Nanobody variants against a MarR family transcriptional regulator from Desulfovibrionales

Target sequence: MLKPQDIVILLKLSLEPDRPWSYNQLAYELRMSASEVHKGIGRAEHAGLFNRQQKRPHRMALDEFLLHGVKYAFAPDLGPVTRGIPTAFSAPVVHCELSAREGEMDVYVWPFSEGNVRGIGLSPLYKSVPEAAVGDAGLYAALALLDAIRIGRVREKRLAERLLSEMLDRATT

Starting nanobody (both chains are numbered sequentially, with no antibody scheme): EVQLVESGGGLVQTGDSLRLSCAASGSDSRIRDAAWFRQAPGKQRELVARVDSDDDTEYADFAKVRFTISRDTAKQTVYLQMSSLRPEDTAVYYCAVDIRLRVYWGQGTQVTVSS

This is the structural model for those sequences.
């Protein structure tokens, strides 16, 4: 059965689908154990989201799940205002005019003791996400867009869906 | 901007020792965590050894006895001391370092062990 951290692994792989990788390399980059990465890829394969022969996610199946399923399977877990790393449309790596025009968007953060932005706490998909995201701008942008989809505000969700799909499409070309 | 310079590879004979170095330079190049990986032709890149910010180490089974990872925080350099080298140690060796939460990979250095 899929776990939230499996989506982190699948996004990482989808952003560089032609880059060779190993379980140990992914584990180092995602700040996960090699065992957790191995189990996560196994769960993803069982769920029909990972192609073991090609060593890459099933792009169309993953897109369908990200846009239509993840919001329900892994609903956002919101907490009190806290210090952390900004996510959703608060993330600096996500460039859009939505926040400038709408003016009063809520600020969401992954709680993180070394963060310096205050916002509504949103539990990350996995405990390592704040650190892995800060060090990888592409992964950060994808995770932030996914959080906007999970939060589900109508205008933000529609924009995040388009931006995430475009980002993943660029990675395959 | 961080730059990594790997050195110490080359052609050696079975039983020889080599020390690989990976030096980080540039402003704010303090290494938090470091690792050596290797990749032989046709195989996946595999962990050799890792050292974290507390100097705790982790080794692959093949490396536990013969290899030692260390670092010099003053020079911001990571070392891999390889002893009793065997032909199966032939691979490209890559250093990876975590500096301010970003992972940097070296270009790789070739180690070739002849019989």
């Amino acid at each position: 059965m899929l776990k939230p951290q499996d989506i982190v692994i699948l996004l990482k792989l989808s952003l560089e689908p032609d880059r060779p990788w190993s379980y140990n390399q992914l584990a180092y980059e995602l700040r996960m154990s090699a065992s957790e990465v191995h189990k996560g890829i196994g769960r993803a394969e069982h769920a029909g989201l990972f192609n073991r022969q090609q060593k890459r996610p099933h792009r169309m199946a993953l897109d369908e799940f990200l846009l239509h399923g993840v919001k329900y399977a892994f609903a956002p877990d919101l907490g009190p205002v806290t210090r952390g790393i900004p996510t959703a449309f608060s993330a600096p790596v996500v460039h859009c005019e939505l926040s400038a025009r709408e003016g009063e968007m809520d600020v969401y953060v992954w709680p993180f003791s070394e963060g310096n932005v205050r916002g509504i706490g949103l539990s990350p998909l996995y405990k390592s996400v704040p650190e892995a995201a800060v060090g990888d701008a592409g992964l950060y942008a994808a995770l932030a867009l996914l959080d906007a989809i999970r939060i589900g505000r109508v205008r933000e969700k529609r924009l995040a869906e388009r931006l995430l799909s475009e980002m993943l499409d660029r990675a395959t070309t | 901007e961080v730059q990594l310079v790997e050195s110490g590879g080359g052609l050696v004979q079975t039983g020889d020792s080599l020390r690989l170095s990976c030096a980080a330079s540039g402003s704010d190049s303090r290494i938090r965590d470091a690792a050596w990986f290797r990749q032989a032709p046709g195989k996946q890149r595999e962990l050799v050894a890792r050292v974290d910010s507390d100097d705790d180490t982790e080794y692959a089974d093949f490396a536990k006895v013969r290899f030692t990872i260390s670092r010099d925080t003053a020079k911001q350099t990571v070392y891999l001391q390889m002893s009793s080298l065997r032909p199966e140690d032939t691979a490209v060796y890559y250093c990876a370092v975590d500096i301010r939460l970003r992972v940097y990979w070296g270009q790789g250095t070739q180690v070739t062990v002849s019989s």

Every structure and every effect described here came from computational prediction, and none was measured.

1. Of the starting nanobody and its L101->F variant, the better predicted binder was the variant. The original leucine, in CDR3, rested against the target's E131 and V134 and made a backbone hydrogen bond to target R31. Phenylalanine kept all of that and also reached target F112, while the binder's framework R45 picked up a contact with target Q25. The larger, flat ring probably covered more of the nonpolar surface offered by F112 and V134. F101 became part of the baseline, the best design up to that point.

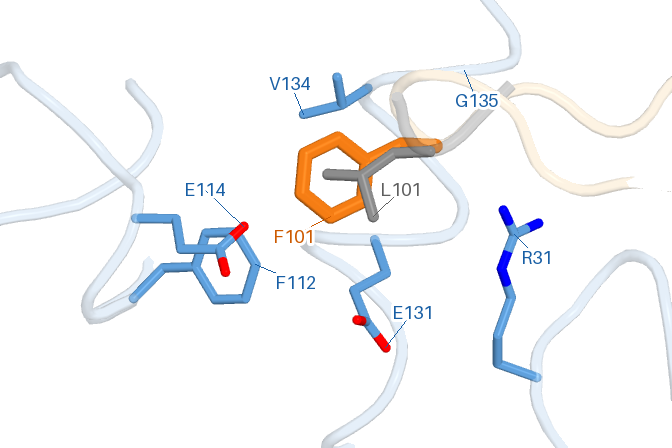
L101->F near target R31, F112, E131 and V134, with the old side chain in gray, the new one in orange and the target's residues in blue. The close-ups each come from a single predicted structure, whose polar contacts are dashed; the description keeps to bonds found in a majority of the models.

2. Together, D98->S and F101->V were predicted to destabilize the complex severely. In the baseline, CDR3 residue D98 formed a salt bridge with target R31, and F101 lay against target F112, E131 and V134. The variant could not be placed reliably on the target, so there were no new contacts to inspect. Serine has no charge to pair with arginine, and valine is much shorter than phenylalanine, so either loss could have been responsible. Neither change was kept.

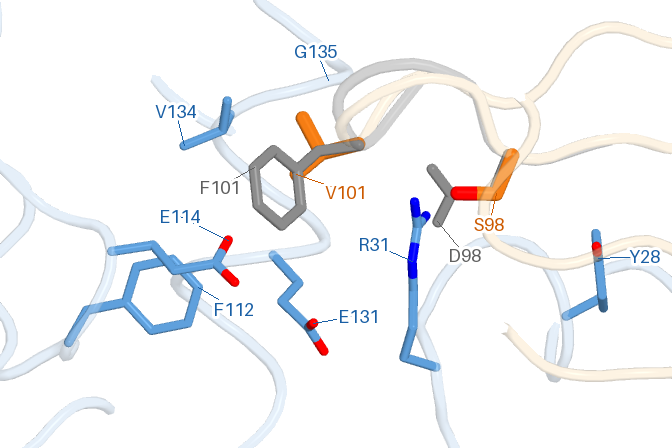
D98->S and F101->V laid onto the baseline's pose, near target R31, F112, E131 and V134.

3. Introduced into the baseline, S53->D and V103->I were a predicted improvement for binding. Position 53, in CDR2, had no consistent contact with the target as either residue. In CDR3, V103 had touched target Y28 and E29, whereas isoleucine touched Y28 and R31. The binder's A96 also gained a backbone hydrogen bond to Y28, and its R45 lost the contact with Q25. An extra nonpolar carbon beside the tyrosine ring and the arginine's aliphatic stem was a plausible benefit, but the two changes were never separated, so neither could take the credit. Both went into the baseline.

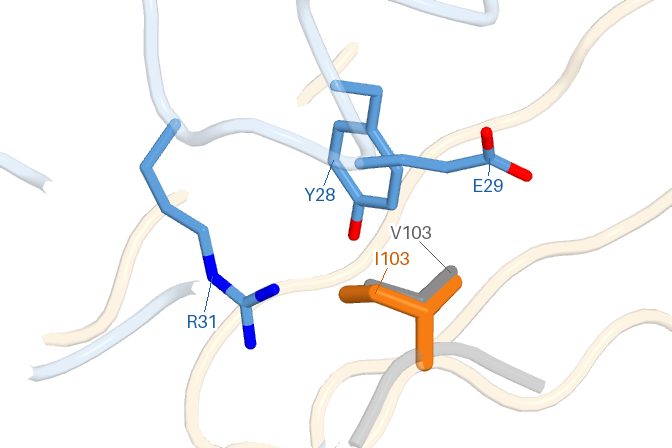
V103->I beside target Y28, E29 and R31.

4. With F101->W, the nanobody was expected to bind far less tightly. Phenylalanine had sat against target F112, E131 and V134, with its backbone bonded to target R31, but the tryptophan variant gave no dependable binding arrangement. Since growing from leucine to phenylalanine had helped, the likely reading was a limit on size or shape, with the broad double ring unable to settle where a single ring did. F101 stayed.

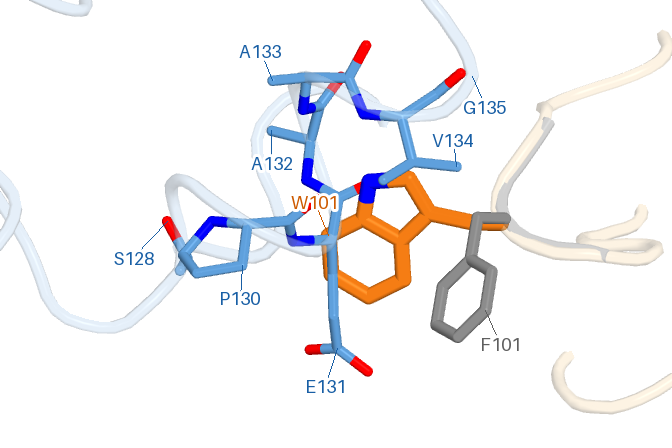
F101->W laid onto the baseline's pose, near target P130, E131, V134 and G135.

5. Following R32->I and I103->E, the modelled complex was much less stable. The binder's R32, in CDR1, had made a salt bridge with target E131, and I103 had nestled against target Y28 and R31. The variant's position on the target was uncertain. Isoleucine at 32 could not replace the charge pairing, while glutamate at 103 put an acid on a largely nonpolar contact, close to the target's own E29. Either could have done the damage, and both were dropped.

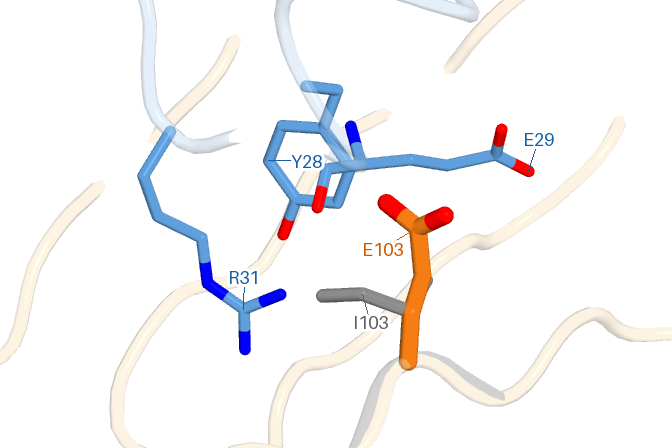
I103->E laid onto the baseline's pose, beside target Y28, E29 and R31.

6. Between the baseline and the R30->S variant, neither was clearly the better predicted binder. This CDR1 position made no lasting contact with the target as arginine or as serine, which probably explained why removing a long, charged side chain mattered so little. A backbone hydrogen bond from the binder's A34 to target Y28 disappeared without an evident cost. The baseline kept R30.

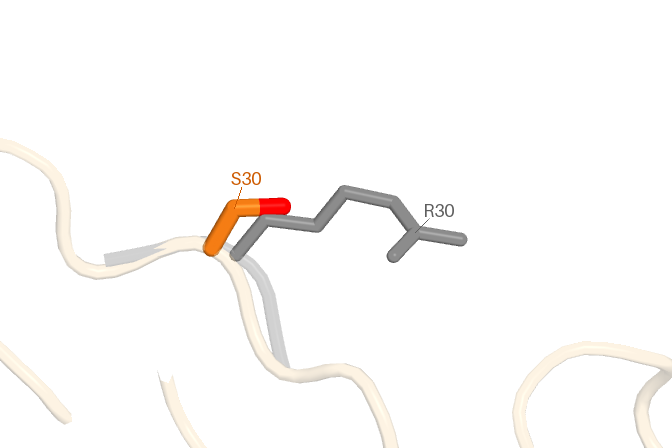
R30->S, with no target residue close enough to be drawn.

7. The pair D98->Y and F101->M was predicted to destabilize the complex greatly. No trustworthy geometry emerged to compare with the binder's D98 salt bridge to target R31, or with its F101 contacts to target F112, E131 and V134. Tyrosine replaced a small acid with a bulky neutral ring, and methionine, though hydrophobic, lacked phenylalanine's rigid face. As in variant 2, both positions changed at once and their effects could not be disentangled. The baseline stood.

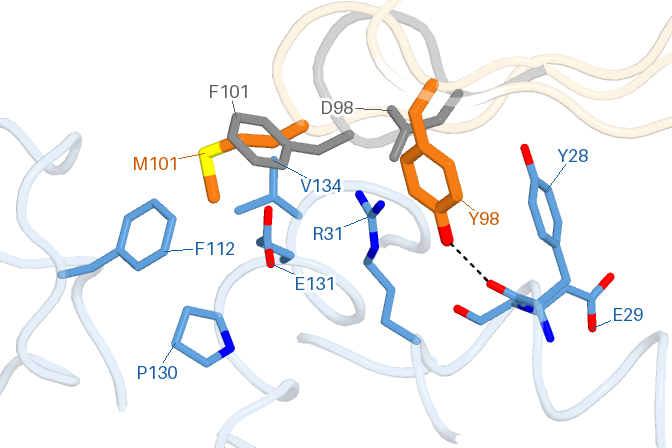
D98->Y and F101->M near target Y28, R31, F112, E131 and V134.

8. In combination, R32->Y and R50->K were a major setback for predicted binding. The binder's R32 had paired with target E131, and its R50, in CDR2, had leaned on target Y28. How the variant would sit on the target was left unresolved. Tyrosine could not supply the positive charge at 32. Lysine preserved the charge at 50 but gave up the flat guanidinium group, which often sits well against aromatic rings, so even that conservative change could not be assumed harmless. Both arginines were retained.

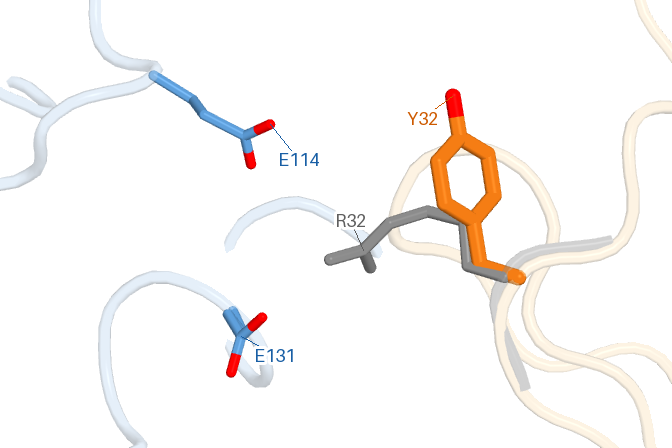
R32->Y laid onto the baseline's pose, near target E114 and E131.

9. With R50->F and D98->N, binding was expected to be much weaker. The baseline's R50 contact with target Y28 and its D98 salt bridge to target R31 had no counterparts to examine, because no convincing complex was obtained. Asparagine is nearly the shape of aspartate but is neutral, and phenylalanine at 50 exchanged a flexible cation for a rigid, nonpolar ring. Every replacement of D98 so far had removed its charge and fared badly, which suggested that the salt bridge mattered, although each had come with a second change. This pair was also discarded.

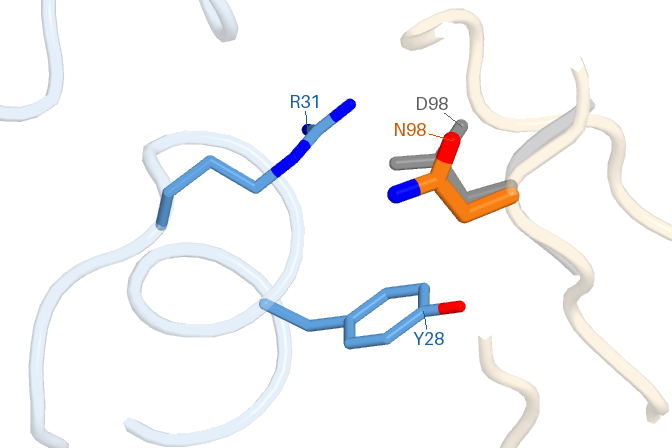
D98->N near target Y28 and R31.

10. After I103->P, the predicted complex was far less stable. Isoleucine had contacted target Y28 and R31, whereas the proline variant found no well-defined place on the target. Proline has less reach, restricts the backbone and has no amide hydrogen to donate. It may therefore have both shrunk the contact and distorted the end of CDR3, a stretch that also held the binder's F101 and R102 against the target. I103 remained.

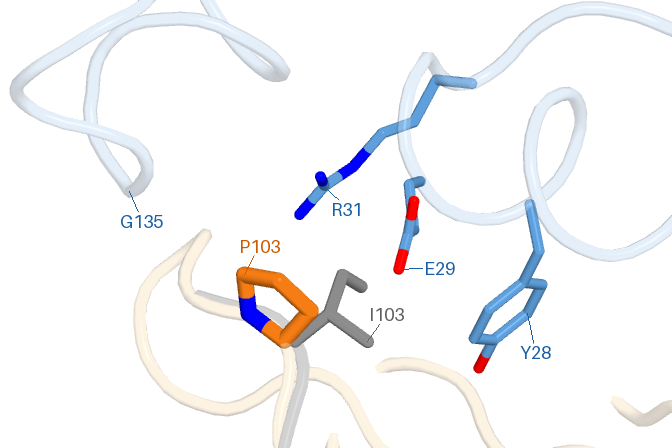
I103->P laid onto the baseline's pose, near target Y28, E29, R31 and G135.

11. Comparing the baseline with the F101->Y variant, the prediction favored neither. Tyrosine preserved the backbone hydrogen bond to target R31 and the contacts with target F112, E131 and V134, and it added a hydrogen bond to target E114. Elsewhere, the binder's A96 lost its backbone hydrogen bond to Y28. The shared six-membered ring apparently did most of the work, and the new bond may only have repaid the cost of taking a hydroxyl and a carboxylate partly out of water. The baseline continued with F101.

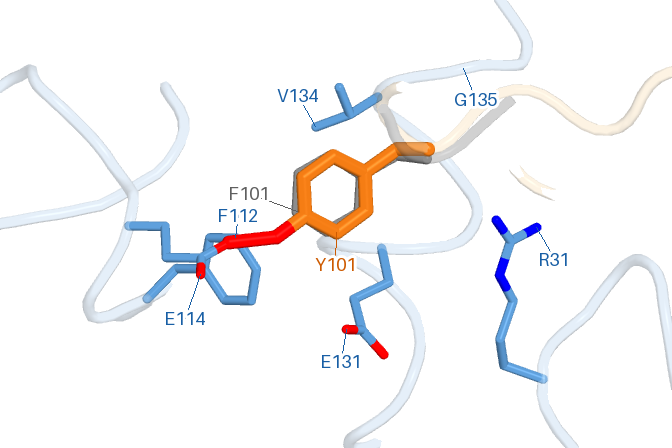
F101->Y near target R31, F112, E114, E131 and V134.

12. Making A96->R and I103->F together was predicted to destabilize the complex sharply. Both CDR3 residues had touched target Y28, with A96 also bonding to it through the backbone and I103 extending to target R31. The variant yielded no credible docked structure. Two larger side chains around the same tyrosine could easily have overcrowded it, and the arginine brought a charge as well, but the blame could not be assigned to one of them. Neither was carried forward.

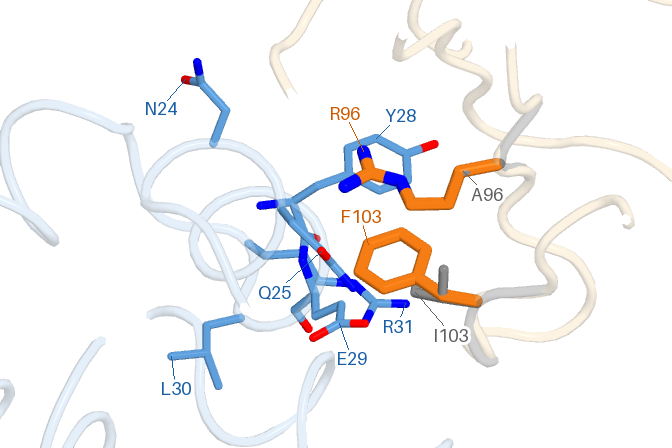
A96->R and I103->F laid onto the baseline's pose, near target Q25, Y28, E29 and R31.

13. On its own, F101->T was a large setback for predicted binding. In place of the ring's contacts with target F112, E131 and V134, there was only an uncertain placement of the nanobody. Threonine is short, branched and partly polar, and probably could not cover that patch. With leucine workable, phenylalanine and tyrosine better, and tryptophan poor, the site appeared to want a substantial hydrophobic group within a fairly narrow range of sizes. F101 was left in place.

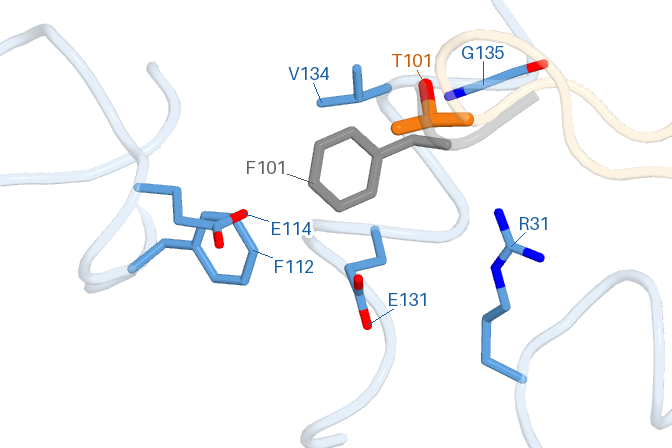
F101->T near target R31, F112, E131 and V134.

14. With A96->V, the nanobody was expected to bind much less tightly. Valine still touched target Y28, but the backbone hydrogen bonds to that tyrosine from the binder's positions 96, 33 and 34 were all lost. Two extra methyl groups probably kept Y28 from seating as closely against the binder. The bonds from 34 and 96 had each vanished before at no clear cost, so their loss here may have been a symptom of a poorer overall fit. Alanine was kept.

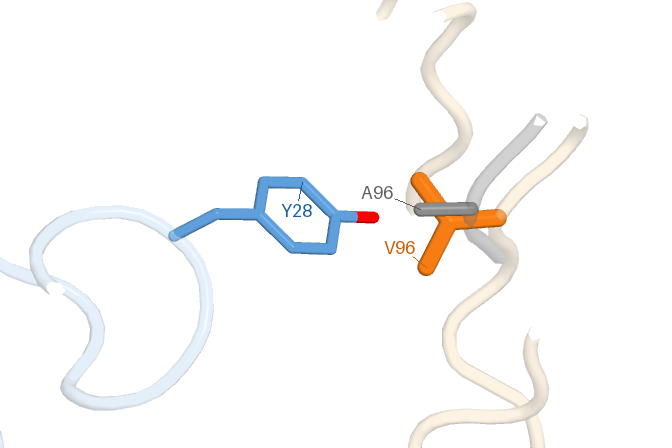
A96->V beside target Y28.

15. Following D56->T, the predicted complex was more stable. This CDR2 position had no persistent contact with the target before or after, and the backbone hydrogen bonds from the binder's A34 and A96 to target Y28 were lost, so the contacts did not explain the gain. Removing one acid from an aspartate-rich loop might have altered its shape or its electrostatics, but that was only a guess. T56 joined the baseline.

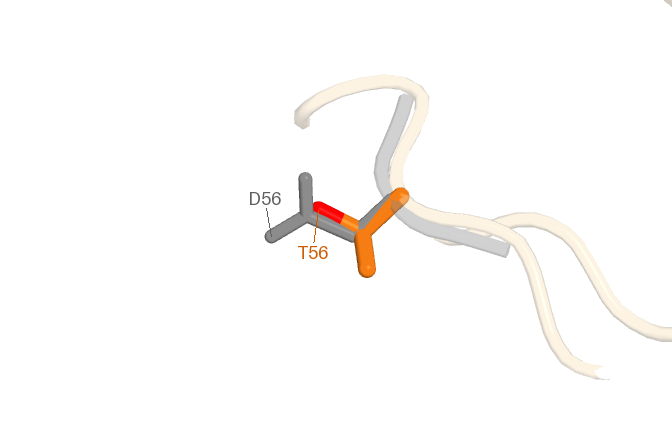
D56->T, with no target residue near enough to be shown.

The best design overall carried S53->D, D56->T, L101->F and V103->I. It was predicted to bind far better than the starting nanobody, with a confidently modelled interface.

Final sequence: EVQLVESGGGLVQTGDSLRLSCAASGSDSRIRDAAWFRQAPGKQRELVARVDDDDTTEYADFAKVRFTISRDTAKQTVYLQMSSLRPEDTAVYYCAVDIRFRIYWGQGTQVTVSS

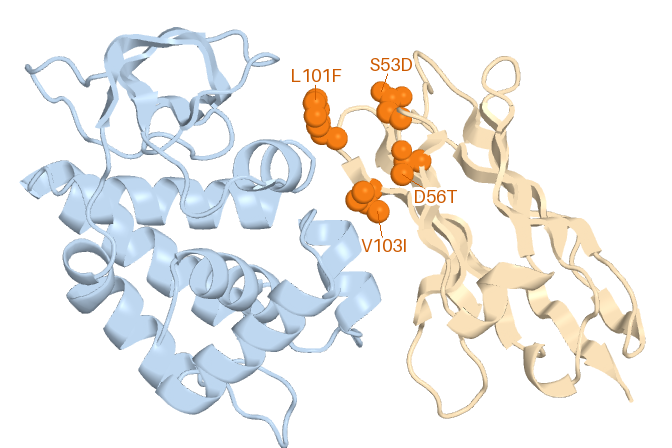
The whole final complex, with the target in pale blue, the binder in pale orange and the side chains that differ from the start as orange spheres.

Taken together, the predictions favored a binder that closely surrounded the target's Y28, using D33, A35, F37, R50, A96 and I103. Position 96 needed to stay small, since even valine was costly. Position 103 suited a branched aliphatic residue, with isoleucine in the best design. Proline there was strongly disfavored, and glutamate and phenylalanine appeared only in pairs that fared badly. At the patch formed by target F112, E114, E131 and V134, the preference was for a single aromatic ring at binder position 101, either phenylalanine or tyrosine, and against tryptophan or a short side chain such as threonine.

The predictions also favored keeping both salt bridges, binder R32 to target E131 and binder D98 to target R31, along with binder R50, though these three residues were only ever changed alongside another. The framework residues F37, Q44, R45, L47 and W105 covered target S22, N24, Q25 and E29 and were never varied. The best room for further changes appeared to be at binder positions 30, 53 and 56, which lay off the interface and accepted substitutions without the predicted losses seen at most contact positions.